The binder covers a mostly helical surface and an adjoining loop on a Staphylococcus regulator, of which the sequence here may be a single domain. The surface mixes hydrophobic side chains with polar and charged ones, and an 89-residue minibinder lies against it with its first and third helices.

Target sequence: MDNKQVLNVESIFYYESNRKKIISELKKQHSLKLNDILFLYHLKSTNSRRISLHKVKQSIDFSLMEIHKSLTTLTEKNMAELLKSFDSIQKNVLGSN

Starting design: SLEDYINFTYELLANHKSHFVAMEDSGEDFDEDLKKFNKISKEINKILDKVKKKGSITEKQLDRLEDLQVKAVLVSTRPFKAYIKFINQ

Folding the sequences together gives this model.
């Protein structure tokens, strides 16, 4: 058995477990739905000052309706605060492991 | 590609305009929202006309278009929410 294959599977499981924890905490603290969290993560990962709805649609395969729903929710809940909270939650979850 | 981006922008405008059209007889007043949307749409179309003529987009044009796209979506939120409520009845 190739040790690289075993480590890759364990790495995937480890990251999915952390992903689940981060998602759960964002839902708990901010009442976000999964689509909102995926949208927020895309914005965080692109590290861009501006929002590219085109890239959101391409990267997450969102419909225009889903984009509208999540953009409205994130804007109403203060995008900057949500991004800060995402960073804090991610740091706590990954740092505790 | 640039062609995909231009088509996406037209589709975005058409989709969000359709919520105003669908809800125009609803009894709710969206006139000010529509005025803002139409103003944004007009500026987007003006920029896209220049981009199509040149066959290229500058970073300044891209920055402005992306800002206007977000604004267009957000100013259409009231008719969008009304539309979602209507189709879920």
């Amino acid at each position: 058995m190739d040790n690289k294959q075993v480590l890759n599977v364990e790495s995937i499981f480890y990251y999915e477990s952390n992903r689940k924890k981060i998602i759960s905490e964002l839902k708990k603290q901010h009442s976000l739905k999964l689509n909102d969290i995926l949208f927020l993560y895309h914005l965080k990962s692109t590290n861009s000052r501006r929002i590219s709805l085109h890239k959101v649609k391409q990267s997450i395969d969102f419909s225009l309706m889903e984009i509208h729903k999540s953009l409205t929710t994130l804007t109403e809940k203060n995008m900057a605060e949500l991004l800060k909270s995402f960073d804090s939650i991610q740091k706590n979850v990954l740092g505790s492991n | 590609s640039l062609e995909d981006y231009i088509n996406f922008t037209y589709e975005l405008l058409a989709n969000h305009k359709s919520h105003f059209v669908a809800m125009e007889d609803s009894g709710e007043d969206f006139d000010e929202d529509l005025k803002k949307f139409n103003k944004i749409s007009k500026e987007i179309n003006k920029i896209l006309d220049k981009v199509k003529k040149k066959g290229s987009i500058t970073e300044k044009q891209l920055d402005r278009l992306e800002d206007l796209q977000v604004k267009a979506v957000l100013v259409s939120t009231r008719p969008f929410k009304a539309y979602i409520k209507f189709i879920n009845q």

Every structure and binding effect described here is predicted by computation, not measured. Each mutant is made from and compared with the baseline, the best design so far. All edits are in the binder.

## Mutant 1

p.Leu12Phe is predicted to bind more weakly. Both side chains pack against target Leu53 from helix 1, but in helix 3, Glu66 stops packing against target Arg50 and Leu74 leaves target Leu71. The rigid ring may be shifting how the binder sits.

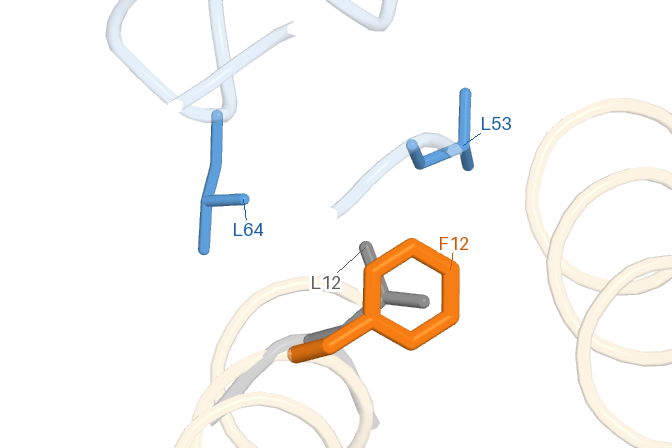
p.Leu12Phe near target Leu53 and Leu64, with the old side chain gray, the new one orange and target residues blue. Each close-up shows one of several predicted models, with close polar atoms joined by dashes; the description keeps to bonds found in a majority of the models.

## Mutant 2

p.Glu59Asp leaves predicted binding about the same. The shorter acid in helix 3 loses the salt bridge to target Arg50. That pairing seems dispensable, perhaps because binder Asp63 and Glu66 also engage the arginine.

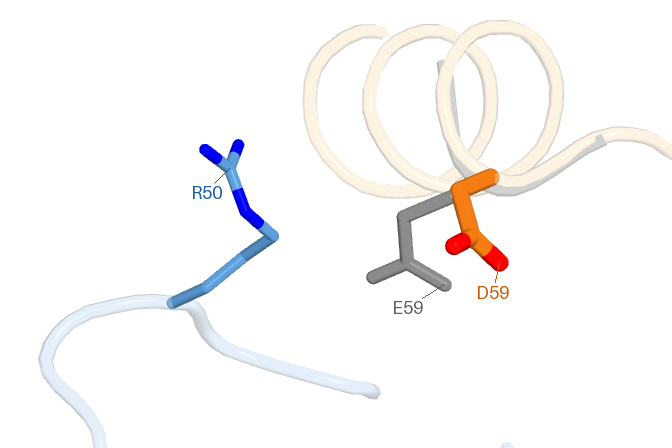
p.Glu59Asp beside target Arg50.

## Mutant 3

p.Leu12Met + p.Lys81Val is a far poorer predicted binder, with no reliable placement on the target. In the baseline, Leu12 touches target Leu53, and Lys81 in helix 3 forms a salt bridge with target Glu76 that valine cannot make. This mutant alone cannot separate the two edits.

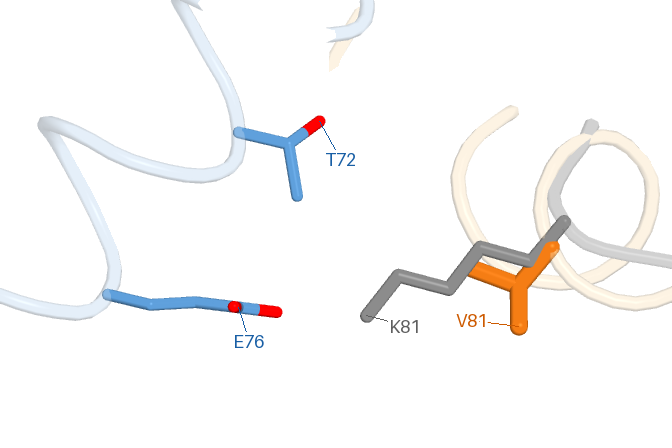
p.Lys81Val, overlaid on the baseline pose, with target Thr72 and Glu76.

## Mutant 4

With p.Leu12Gln, predicted binding is essentially unchanged. The polar, flexible glutamine only grazes target Leu53 and Leu64. Binder His16 also loses its hold on target His68, and Leu74 on target Leu71, so position 12 and these contacts appear to have some slack.

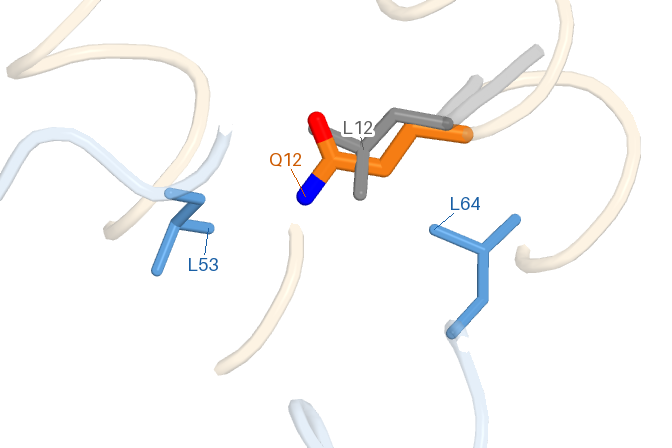
p.Leu12Gln near target Leu53 and Leu64.

## Mutant 5

p.Ile84Glu is neither a better nor a poorer predicted binder. Late in helix 3, hydrophobic contact with target Met65 gives way to packing and a salt bridge with target Lys69, apparently an even trade.

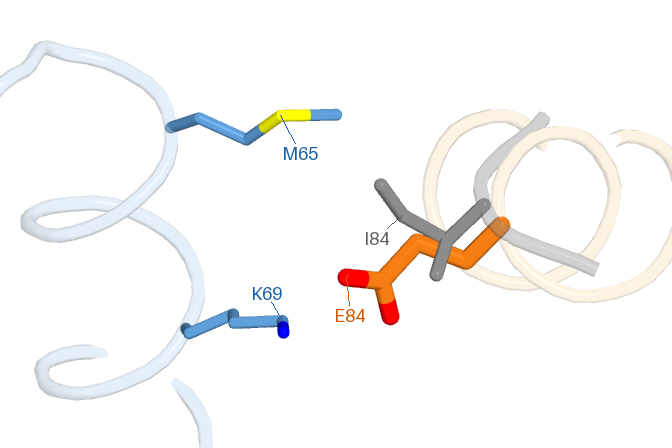
p.Ile84Glu with target Met65 and Lys69.

## Mutant 6

p.Phe8Ala is predicted to bind much more weakly, and its position on the target becomes uncertain. From helix 1, Phe8 rests against target Leu53, His54, Lys57 and Leu64. A methyl group cannot fill that space, which suggests the ring is an anchor.

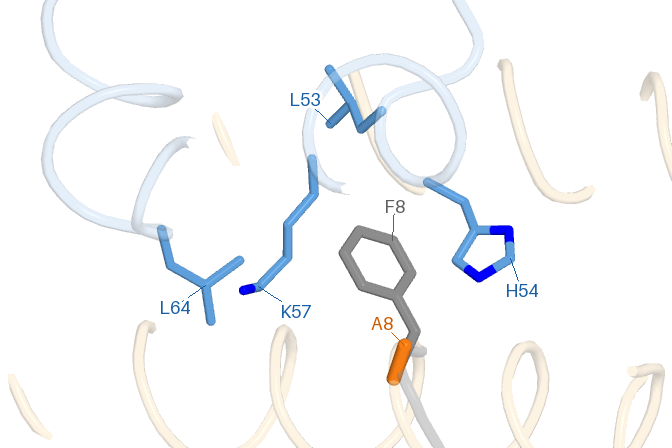
p.Phe8Ala, superposed on the baseline pose, among target Leu53, His54, Lys57 and Leu64.

## Mutant 7

p.Tyr5Thr makes little difference to predicted binding. Tyrosine packs against target His54, which the smaller threonine hardly reaches. This ring near the start of helix 1 seems to contribute little.

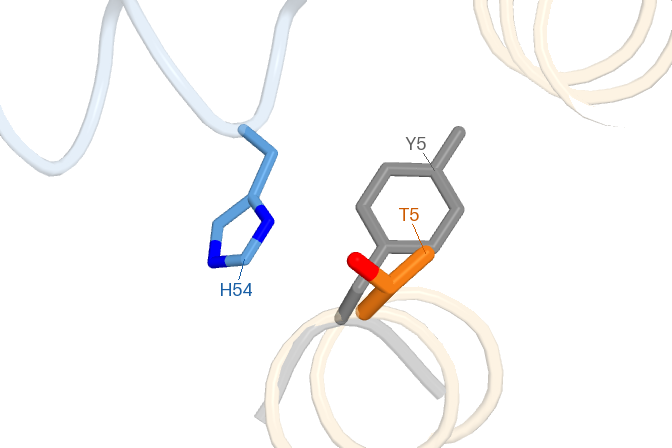
p.Tyr5Thr beside target His54.

## Mutant 8

p.Phe8Tyr is a poorer predicted binder. The ring still meets target His54 and Lys57 and gains a hydrogen bond to the His54 backbone, but loses target Leu53 and Leu64. Satisfying the hydroxyl may draw the ring away from more valuable hydrophobic contacts.

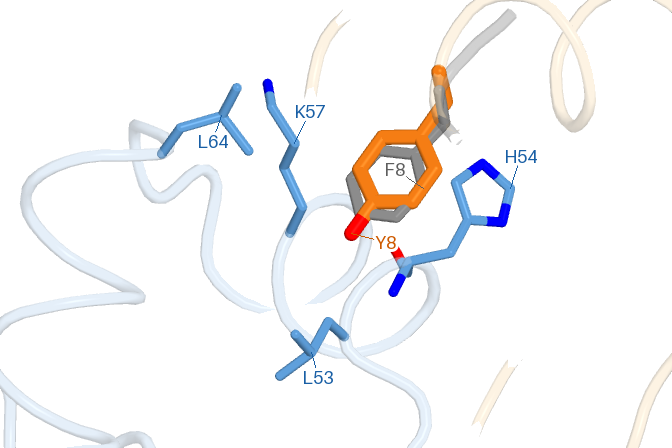
p.Phe8Tyr among target Leu53, His54, Lys57 and Leu64.

## Mutant 9

p.Glu66Leu is predicted to bind far more weakly, leaving no trustworthy pose. Glu66 in helix 3 packs against the target's loop, forming a salt bridge with Arg50 and a hydrogen bond with Ser52. Leucine can make neither bond, which probably explains the loss.

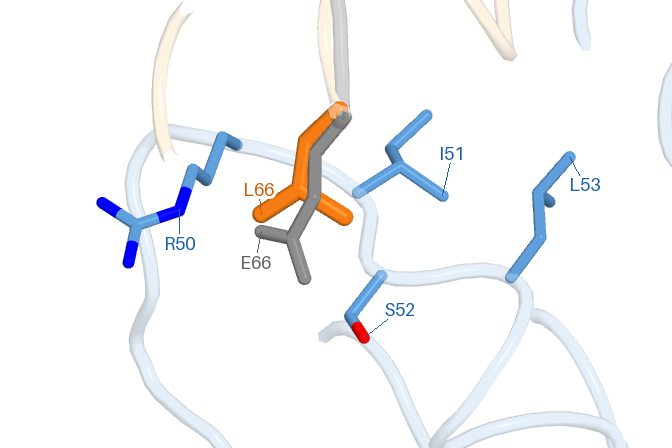
p.Glu66Leu, placed on the baseline pose, with target Arg50, Ile51, Ser52 and Leu53.

## Mutant 10

For p.Leu12Met + p.Asn15Lys, predicted binding holds steady. Met12 leaves target Leu53 and just brushes target Leu64. Lys15 keeps the asparagine's contact with Leu64 and reaches target Met65, which binder Ile84 releases. Tolerance of Met12 here casts suspicion on p.Lys81Val in mutant 3, although Lys15 could be compensating.

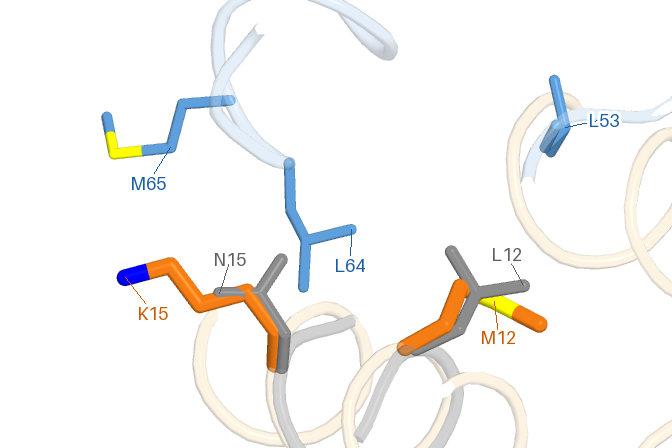
p.Leu12Met + p.Asn15Lys with target Leu53, Leu64 and Met65.

## Mutant 11

p.Tyr5Ser + p.Glu11Leu is a much poorer predicted binder and cannot be placed with confidence. The edits remove the ring against target His54 and an acid that only skims target Leu64. Since threonine is tolerated at position 5, these modest contacts do not explain the drop, and neither edit is tested alone.

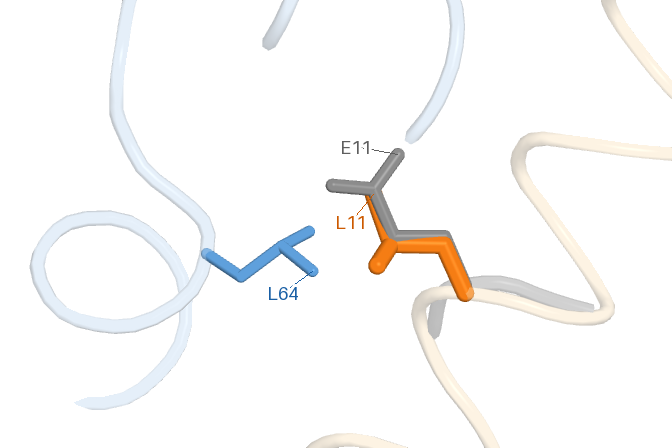
p.Glu11Leu, overlaid on the baseline pose, near target Leu64.

## Mutant 12

p.Val70Phe + p.Leu74Gln is predicted to bind much more weakly. In helix 3, Phe70 keeps target Ile51 but swaps target Leu53 for Leu71. Gln74 makes no lasting contact, whereas leucine packs against target Leu71 and Thr75. Extra bulk, added polarity or both may disrupt this largely hydrophobic patch.

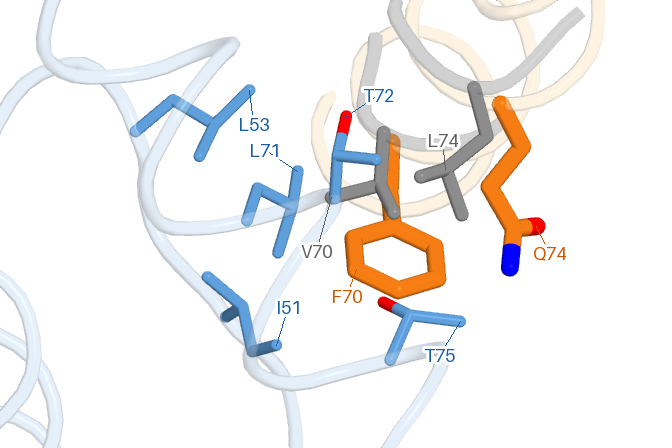
p.Val70Phe + p.Leu74Gln with target Ile51, Leu53, Leu71, Thr72 and Thr75.

## Mutant 13

Predicted binding barely moves with p.Asn15Met + p.Val73His. Met15 keeps target Leu64 and adds target His68. Like valine, His73 touches target His68 and Leu71 and hydrogen-bonds to His68; it also packs and bonds with target Thr72. Binder Leu74 loses its packing and Thr77 its bond to His68, so gains and losses may cancel.

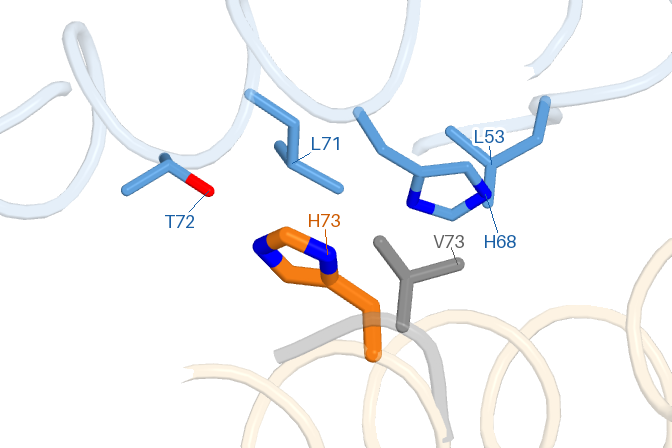
p.Val73His with target Leu53, His68, Leu71 and Thr72.

## Mutant 14

p.Thr77Asp is predicted to bind more tightly and becomes the baseline. This helix 3 residue keeps its hydrogen bond to target His68 and now packs against target Thr72. A carboxylate may be a stronger partner for histidine than a hydroxyl is. The gain comes despite the like charge of target Glu76 nearby, and despite binder Val73 losing its backbone bond to His68 and Leu74 leaving target Thr75.

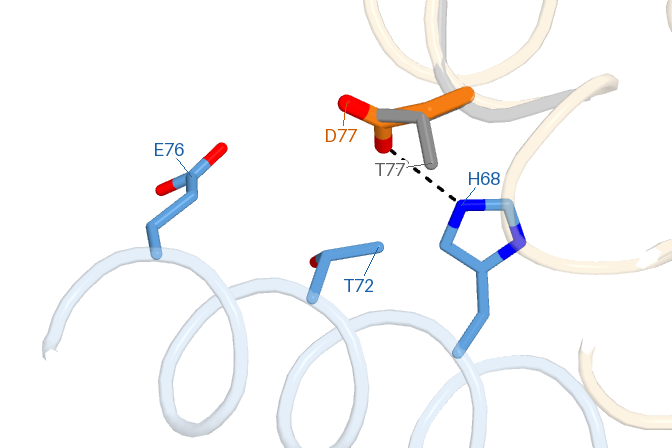
p.Thr77Asp with target His68, Thr72 and Glu76.

## Mutant 15

Against this baseline, p.Asp77Phe is a far poorer predicted binder. The ring still touches target Thr72 but cannot hydrogen-bond to target His68. Neither removing the charge near target Glu76 nor restoring the binder's Val73 and Leu74 contacts compensates, suggesting that this site suits a small polar side chain.

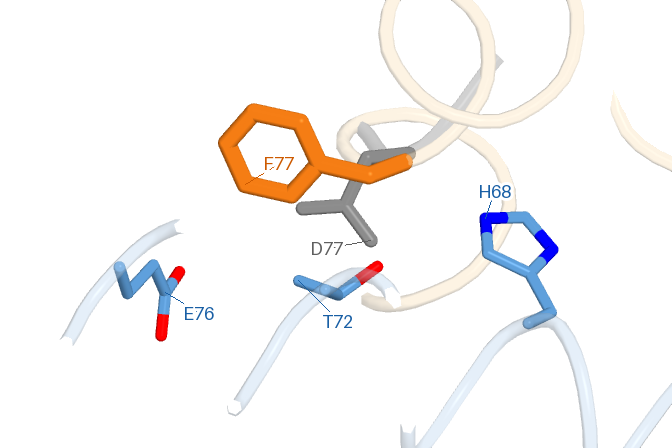
p.Asp77Phe with target His68, Thr72 and Glu76.

## Mutant 16

p.Phe8Trp + p.Lys71Glu, made on the Asp77 baseline, is a better predicted binder, and both edits are kept. Trp8 retains the contacts with target Leu53, His54, Lys57 and Leu64, while binder position 71 has no stable target contact before or after. Binder Leu12 gains packing against Leu64, and Asp67 a salt bridge with target Arg50. The larger ring may fill its site better, or the charge reversal may help indirectly; neither edit can take sole credit.

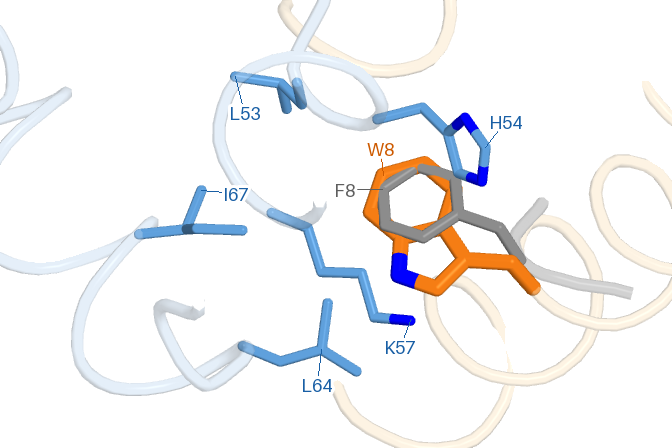
p.Phe8Trp among target Leu53, His54, Lys57, Leu64 and Ile67.

## The resulting design

The best design overall carries p.Phe8Trp + p.Lys71Glu + p.Thr77Asp. It is predicted to bind far more tightly than the starting design, with a confidently modelled interface.

Final sequence: SLEDYINWTYELLANHKSHFVAMEDSGEDFDEDLKKFNKISKEINKILDKVKKKGSITEKQLDRLEDLQVEAVLVSDRPFKAYIKFINQ

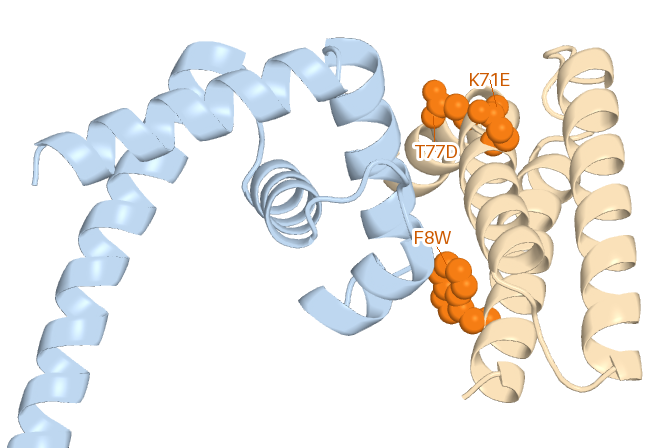
The final complex, with the target pale blue, the binder pale orange and side chains that differ from the start as orange spheres.

## What the target wants

The predictions favor three main features in the binder. Position 8 needs a large aromatic, Phe or Trp, that reaches both target Leu53 and Leu64. Position 66 suits glutamate, facing target Arg50 and Ser52. Position 77 suits a small hydrogen-bonding partner for target His68, with Asp ahead of Thr.

On weaker evidence from paired edits, the predictions also favor keeping aliphatic Val70 and Leu74 against target Ile51, Leu53 and Leu71, and Lys81 opposite target Glu76. Binder positions 5, 12, 15, 59, 73 and 84 accept some substitutions without a predicted gain.

The choices to avoid are Ala or Tyr at 8, Phe at 12 or 77, Leu at 66, and the combinations in mutants 3, 11 and 12.